Interviewer: The target is the DRBM domain of Ribonuclease 3 from Gloeobacter violaceus: NHKSALQELTQKLAAGELPEYRLVDPGPPFRYEVWALGRLWGSGEGPSKKLAQQRAARGAYAALRS

The starting binder is a nanobody, numbered sequentially: QVQLVESGGGLAKPGGSLRLSCVATGTDAALSDKGWYRQAPGKDRELVAEIKIIGDINYADSVKGRFTISRDDAKNAVYLQMSDLKSEDTAVYYCNIQEKRGLAPVGGDADYWGQGTRVTVSS

Co-folded model of the target and the binder:
């Protein structure tokens, strides 16, 4: 679950920091951006808001690990 | 505006120890991968050790078990403890800081290098 993994990582990097998911295309397909630590880390699209957010989180998690 | 100050190099005998330090200003300590590279005369620069923002640590095979990388985010610093030094460790050592910037507001990760600190290992 990349949303949970991302949340754990942002909390580790800055106490109290939570990822913020911003709807940028109301869709369908829905498109979300995920912001954390004052920066945009990833985006994702999907047929549902939940899947779009999960895909955004996967991209952000990969960017922070790279 | 970004400055990296390296220290701790010098002359050592085989089997000896040195501790390299790199202190940065102008970068975000928590959002930076940090590492040490080295370049011996006539050779390409190679990774020695790195510590990622997520905490993962990677070492070159040639230094595993002898060198230890660490970081101190309060000081925006990265260190290399070198032990059991060998002549093949002779090189100029460079601090590297890769600031992760994501995609916005200012995109494009930034890559910063120190000026280098010389380590000479000889009997």

Designer: All structures and binding changes here are computed predictions, not measurements.

Interviewer: Take binder mutations Lys52→Thr, Arg101→Asp, Gly102→Tyr and Leu103→Ile. Lys52 hydrogen-bonds to target Ser66's backbone, Leu103 pairs backbones with target Leu40, and the other two make only glancing contact. How well does this variant bind?

Designer: Probably less well than the starting design. It has no reliable predicted pose, so contacts cannot explain why.

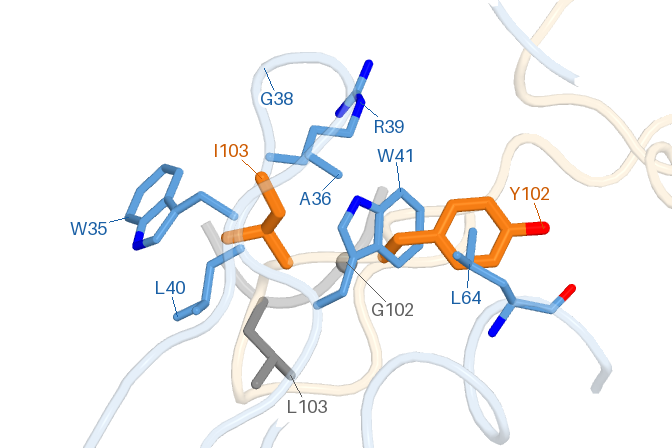
Gly102→Tyr and Leu103→Ile, overlaid on the earlier pose near target Arg39, Leu40 and Trp41, with old side chains gray, new ones orange and target residues blue. Throughout, dashed lines are the polar contacts of just the one model drawn; the text goes by what most predictions agree on, which may be fewer bonds.

Interviewer: Leu31 packs against target Leu37, Arg39 and Trp41, and Arg101 grazes the last two. Do Leu31→Ile and Arg101→Trp make the binder less effective?

Designer: Yes, predicted binding weakens, and the pose is uncertain. Altered branching or added bulk may fit poorly here.

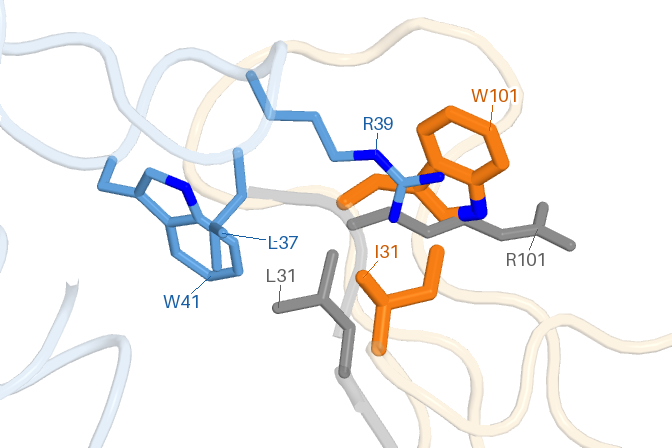
Leu31→Ile and Arg101→Trp beside target Leu37, Arg39 and Trp41.

Interviewer: Ile53 rests on target Leu13 and Leu64, Lys100 on Trp41, and Leu103 on Leu40. With Ile53→Met, Lys100→Tyr and Leu103→Val, is binding tighter?

Designer: No, it is predicted to be looser. Three contact residues change together and no dependable pose emerges, so I cannot single one out.

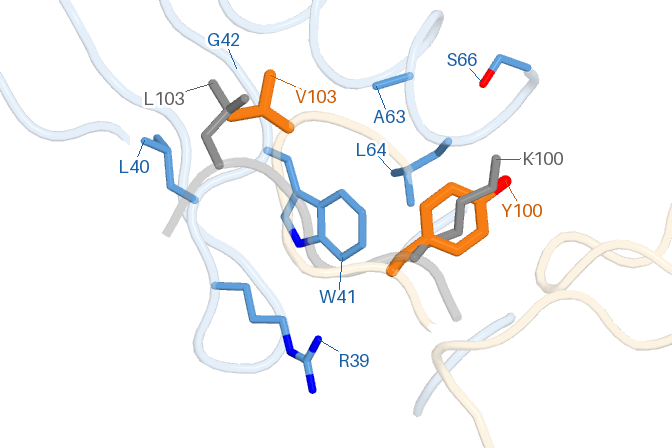
Lys100→Tyr and Leu103→Val near target Leu40, Trp41 and Leu64.

Interviewer: Suppose we have Gly102→Trp, Pro105→His and Val106→Glu. Gly102 brushes target Leu40 and Trp41, Pro105 packs on Arg39, and Val106 skims it. Is this a poorer binder?

Designer: Yes, a poorer one in the prediction, with no trustworthy pose. Perhaps the CDR3 loop needs glycine's small size or flexibility.

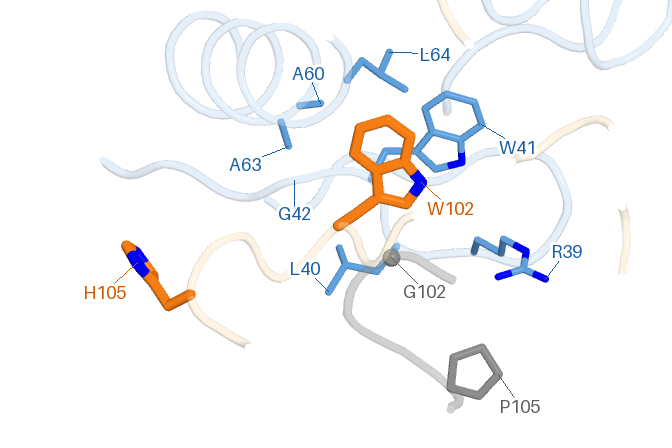
Gly102→Trp and Pro105→His near target Arg39, Leu40 and Trp41.

Interviewer: Do Ile53→Leu, Ile54→Val and Val106→Leu hurt binding? Ile53 meets target Leu13 and Leu64, Ile54 meets Leu9 and Arg65, and Val106 hardly reaches Arg39.

Designer: No, they are predicted to help, making this the best design so far. Leu53 keeps only Leu13, while Val54 keeps both partners and adds a backbone hydrogen bond to target Lys12. Leu106 makes no lasting contact, and Pro105 leaves Arg39. The smaller valine may let CDR2 settle better against the target's helices.

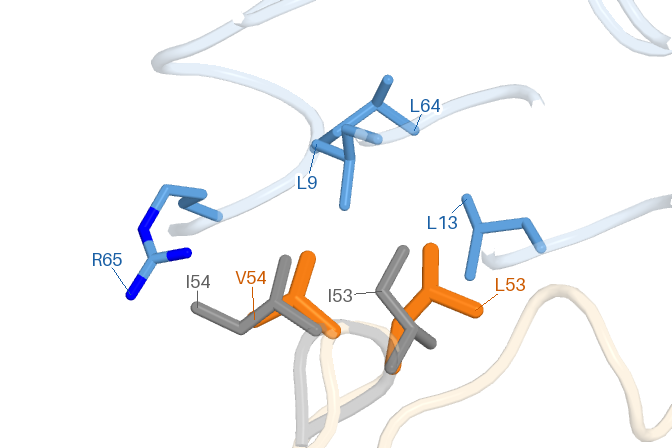
Ile53→Leu and Ile54→Val against target Leu9, Leu13, Leu64 and Arg65.

Interviewer: From there, how does binding fare with Val54→Asp and Leu103→Ile? Val54 has the contacts you just described, and Leu103 lies along target Leu40 and Trp41.

Designer: It probably improves, and both are carried forward. Asp54 gives up target Leu9 but forms a salt bridge with Arg65. Ile103 keeps the backbone pairing and also reaches target Gly42. Binder Asp109 gains a hydrogen bond to target Ser66, though several Arg39 contacts go. Charge pairing could contribute, as could isoleucine's preference for strands.

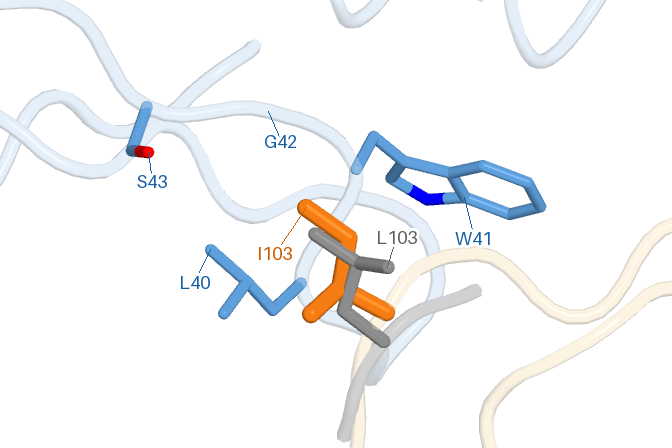
Leu103→Ile along target Leu40, Trp41 and Gly42.

Interviewer: Asp54 and Asp56 both pair with target Arg65, while Lys52 grazes Ser66 and Arg101 grazes Arg39 and Trp41. Do Lys52→Arg, Asp54→Leu, Asp56→Pro and Arg101→Tyr make the binder less effective?

Designer: Yes, far less by prediction, and no convincing pose remains. Removing both acids while adding a rigid proline may disrupt CDR2.

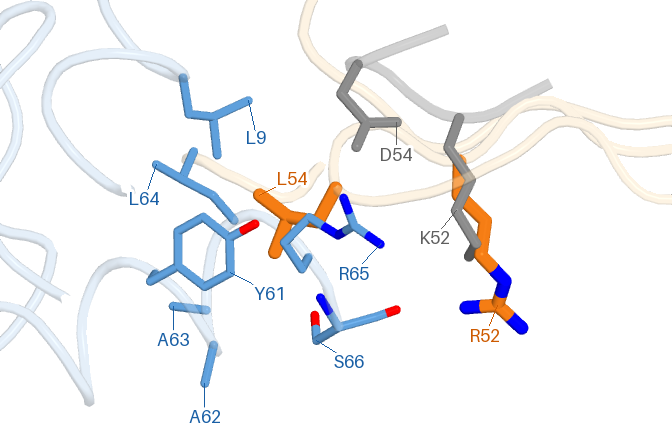
Asp54→Leu and Lys52→Arg, overlaid on the earlier pose near target Leu9, Arg65 and Ser66.

Interviewer: Consider Asp54→Val, Arg101→Leu and Ala104→Gly. Asp54 holds target Arg65 and Lys12, Arg101 is peripheral, and Ala104 pairs backbones with Leu40. Does this bind more tightly than the best design so far?

Designer: No, less tightly in the model. Val54 regains target Leu9 but loses the salt bridge and the Lys12 bond, and Gly104 barely meets Leu40. Leu101 stays peripheral. These losses may outweigh a salt bridge regained between binder Glu99 and target Arg39.

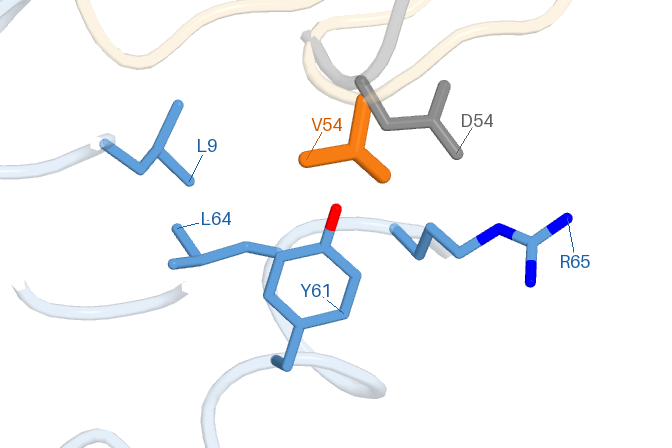
Asp54→Val near target Leu9 and Arg65, with the old binder overlaid on the new pose.

Interviewer: Suppose Leu53→Ile, Asp54→Ile and Ile103→Leu restore three starting residues. At present these positions touch target Leu13, Lys12 and Arg65, and Leu40 through Gly42, respectively. Is that a poorer binder?

Designer: Yes, the prediction is poorer. Ile53 adds target Leu64 and Ile54 adds Leu9, but position 54's salt bridge disappears and Leu103 misses Gly42. The extra hydrophobic contact apparently does not compensate.

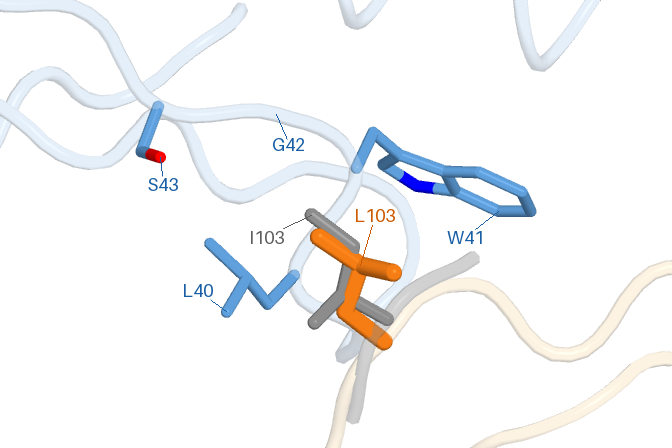
Ile103→Leu along target Leu40, Trp41 and Gly42.

Interviewer: Asp56 pairs with target Arg65, while Ile103 and Ala104 both bond to Leu40's backbone. Do Asp56→Ser, Ile103→Leu and Ala104→Ser hurt?

Designer: Yes, they hurt predicted binding. Leu103 keeps the same partners, but Ser56 loses the salt bridge and Ser104 only brushes Leu40. Either loss might matter in this design.

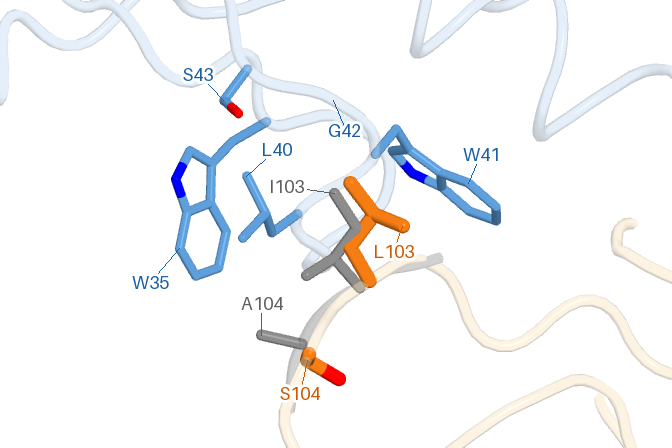
Ile103→Leu and Ala104→Ser near target Leu40, Trp41 and Gly42.

Interviewer: What about Asp28→Asn with Asp54→Val? Asp28 skims target Arg39, and Asp54 holds Arg65 and Lys12.

Designer: Binding is probably weaker. Asn28 remains marginal, and Val54 packs on target Leu9 and Arg65 without the salt bridge or Lys12 bond. Binder Leu31 also loses Trp41, and Asp109 loses Ser66, so the cost may extend beyond the mutated sites.

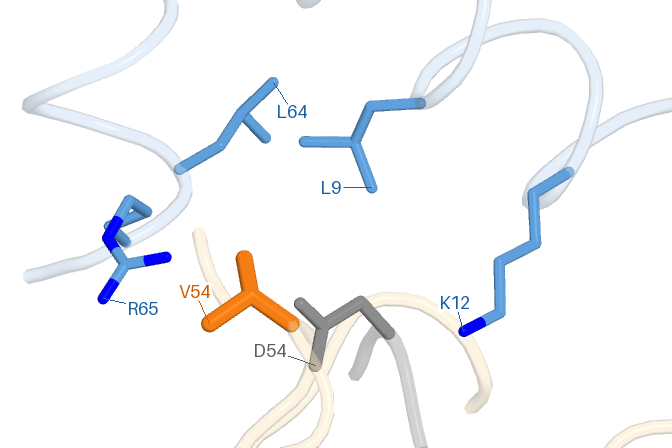
Asp54→Val among target Leu9, Lys12 and Arg65.

Interviewer: Leu31 sits on target Leu37 and Trp41, Asp33 grazes Ser66, and Asp54 still pairs with Arg65. Do Leu31→Tyr, Asp33→Glu and Asp54→Pro reduce effectiveness?

Designer: Yes, the variant is computed to be less effective. Tyr31 additionally reaches target Leu13, Glu33 stays marginal, and Pro54 packs on Leu9, Lys12 and Arg65. Proline lacks both the charge and a backbone NH, which may offset the broader packing.

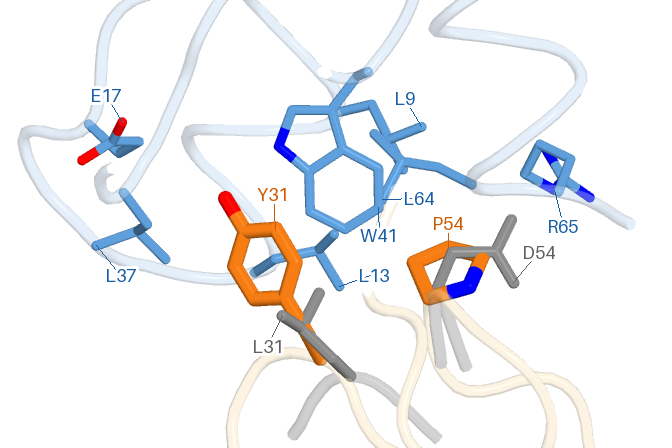
Leu31→Tyr and Asp54→Pro near target Leu9, Leu13, Leu37, Trp41 and Arg65.

Interviewer: Take Asp33→Asn, Asp54→Val and Arg101→Leu, starting from Asp33's faint contact with target Ser66, Asp54's hold on Arg65 and Lys12, and Arg101's grazing of Arg39 and Trp41. Is binding tighter?

Designer: Yes, predicted binding is tighter, and this becomes the best design so far. Asn33 hydrogen-bonds to Ser66's backbone, Val54 packs on Leu9 and Arg65 while keeping the Lys12 bond, and Leu101 remains peripheral. Binder Leu31, Glu99 and Lys100 engage target Arg39, although Leu31 leaves Trp41 and Ala104 leaves Leu40. The other two mutations appeared in a weaker variant, which points to asparagine, a hydrogen-bond donor unlike aspartate. But that variant also changed Ala104, so the credit is uncertain.

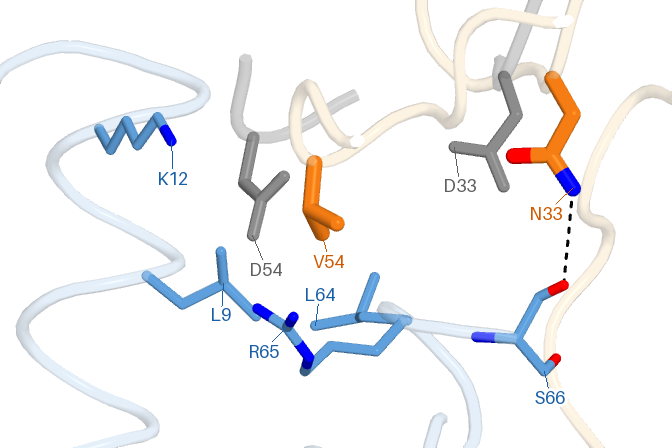
Asp33→Asn and Asp54→Val near target Leu9, Lys12, Arg65 and Ser66.

Interviewer: Asp28, Ala104 and Pro105 now have no stable target contact. Would Asp28→Asn, Ala104→Gly and Pro105→Ser make a poorer binder?

Designer: No, a better one in the model, and all three stay. Only Asn28 even grazes the target, at Arg39. Elsewhere, binder Ala30, Leu31 and Leu53 gain target Leu13, Trp41 and Leu64, respectively, while Lys100 loses Leu64. The benefit may be indirect, with a more flexible CDR3 letting the other loops settle.

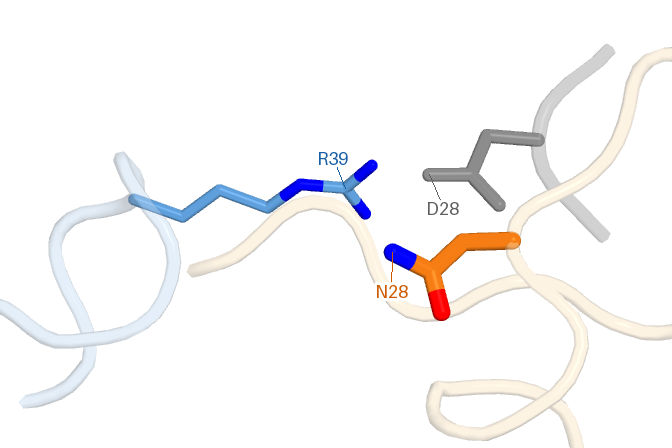
Asp28→Asn beside target Arg39.

Interviewer: Do Ala30→Val, Asp56→Glu, Asn58→Lys and Asp109→Ile hurt? Ala30 touches target Leu13, Asp56 pairs with Arg65, and the others make no regular contact.

Designer: No, they help predicted binding and are kept. Val30 stays on Leu13, perhaps covering it better with its larger hydrophobic side chain. The other three have no persistent contact, so Asp56's salt bridge seems dispensable here. Binder Lys100 gains a hydrogen bond to target Ala63's backbone, while Leu53 loses Leu64.

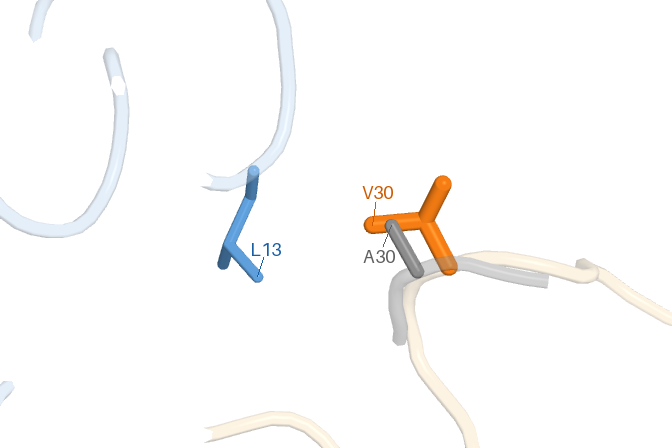
Ala30→Val against target Leu13.

Interviewer: Val54 packs on target Leu9 and Arg65, and Glu99 pairs with Arg39. Lys100 lies on Trp41 and hydrogen-bonds to Arg39, Ala63 and Ser66. How is binding after Val54→Tyr, Glu99→Asp and Lys100→Tyr?

Designer: Probably much worse, with no credible pose. Aspartate may be too short to reach Arg39, and the tyrosines may crowd their sites or miss lysine's bonds.

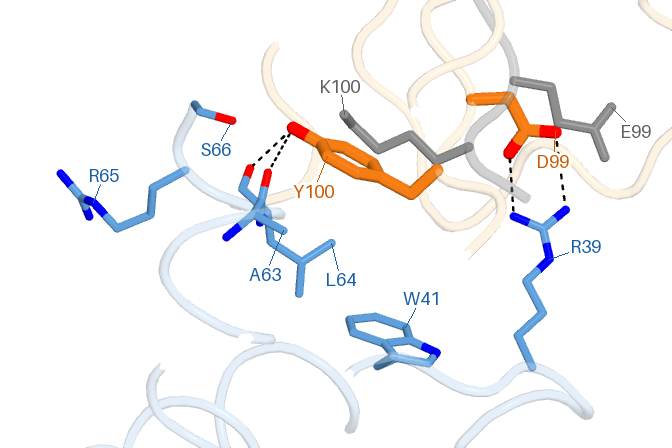
Glu99→Asp and Lys100→Tyr near target Arg39, Trp41, Ala63 and Ser66.

Interviewer: Asn28 skims target Arg39, Leu31 packs on Leu37, Arg39 and Trp41, and Lys100 has that same network. Do Asn28→Gln, Leu31→Trp and Lys100→His make the binder less effective?

Designer: Yes, far less in the prediction. Gln28 stays marginal, and Trp31 spreads onto target Leu13, Ala36 and Leu64. His100 keeps the Arg39 and Ala63 bonds but loses those to Ser66, while binder Leu53 shifts from Leu13 to Leu64. The rings may disturb the fit despite touching more.

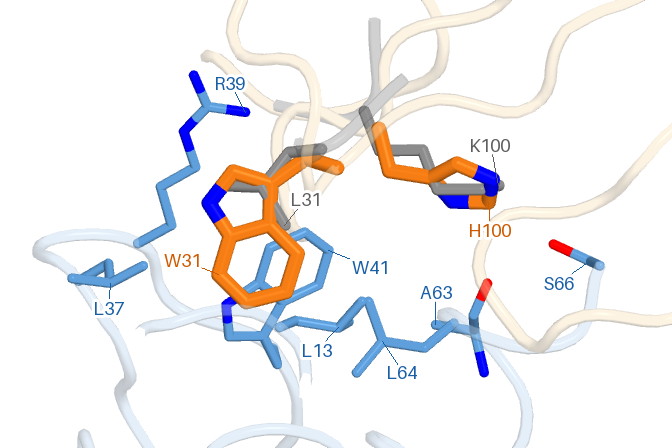
Leu31→Trp and Lys100→His among target Leu13, Leu37, Trp41, Ala63 and Ser66.

Interviewer: Which design is best overall, and what does this target want?

Designer: The variant that added Val30, Glu56, Lys58 and Ile109 has a confidently modelled interface and far better predicted binding than the start: QVQLVESGGGLAKPGGSLRLSCVATGTNAVLSNKGWYRQAPGKDRELVAEIKLVGEIKYADSVKGRFTISRDDAKNAVYLQMSDLKSEDTAVYYCNIQEKLGIGSLGGIADYWGQGTRVTVSS

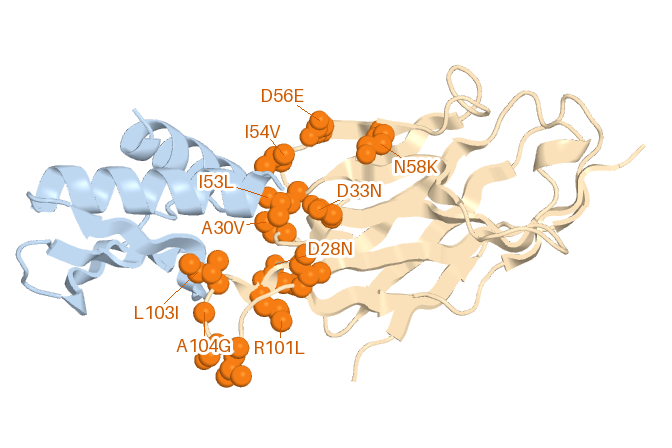
The final complex, with the target pale blue, the binder pale orange and side chains that differ from the start as orange spheres.

Designer: The predictions favor modest aliphatic side chains on the target's hydrophobic patches: binder Val30 and Leu53 on Leu13, Val54 on Leu9 and Arg65, and Leu31 on Leu37, Arg39 and Trp41. Position 54 depends on context, since aspartate also serves there. Along the target's strand, they favor binder Ile103 pairing backbones with Leu40 and Glu99 forming a salt bridge with Arg39. At the target's C-terminal end, they favor hydrogen-bond donors: binder Asn33, Lys52 and Lys100 all bond to Ser66, with Lys100 also linking Arg39, Trp41 and Ala63.

They disfavor replacing Lys100, putting aromatics at binder positions 31, 54, 101 or 102, and putting proline at 54 or 56. Every variant combines mutations, so these are trends rather than effects of single residues.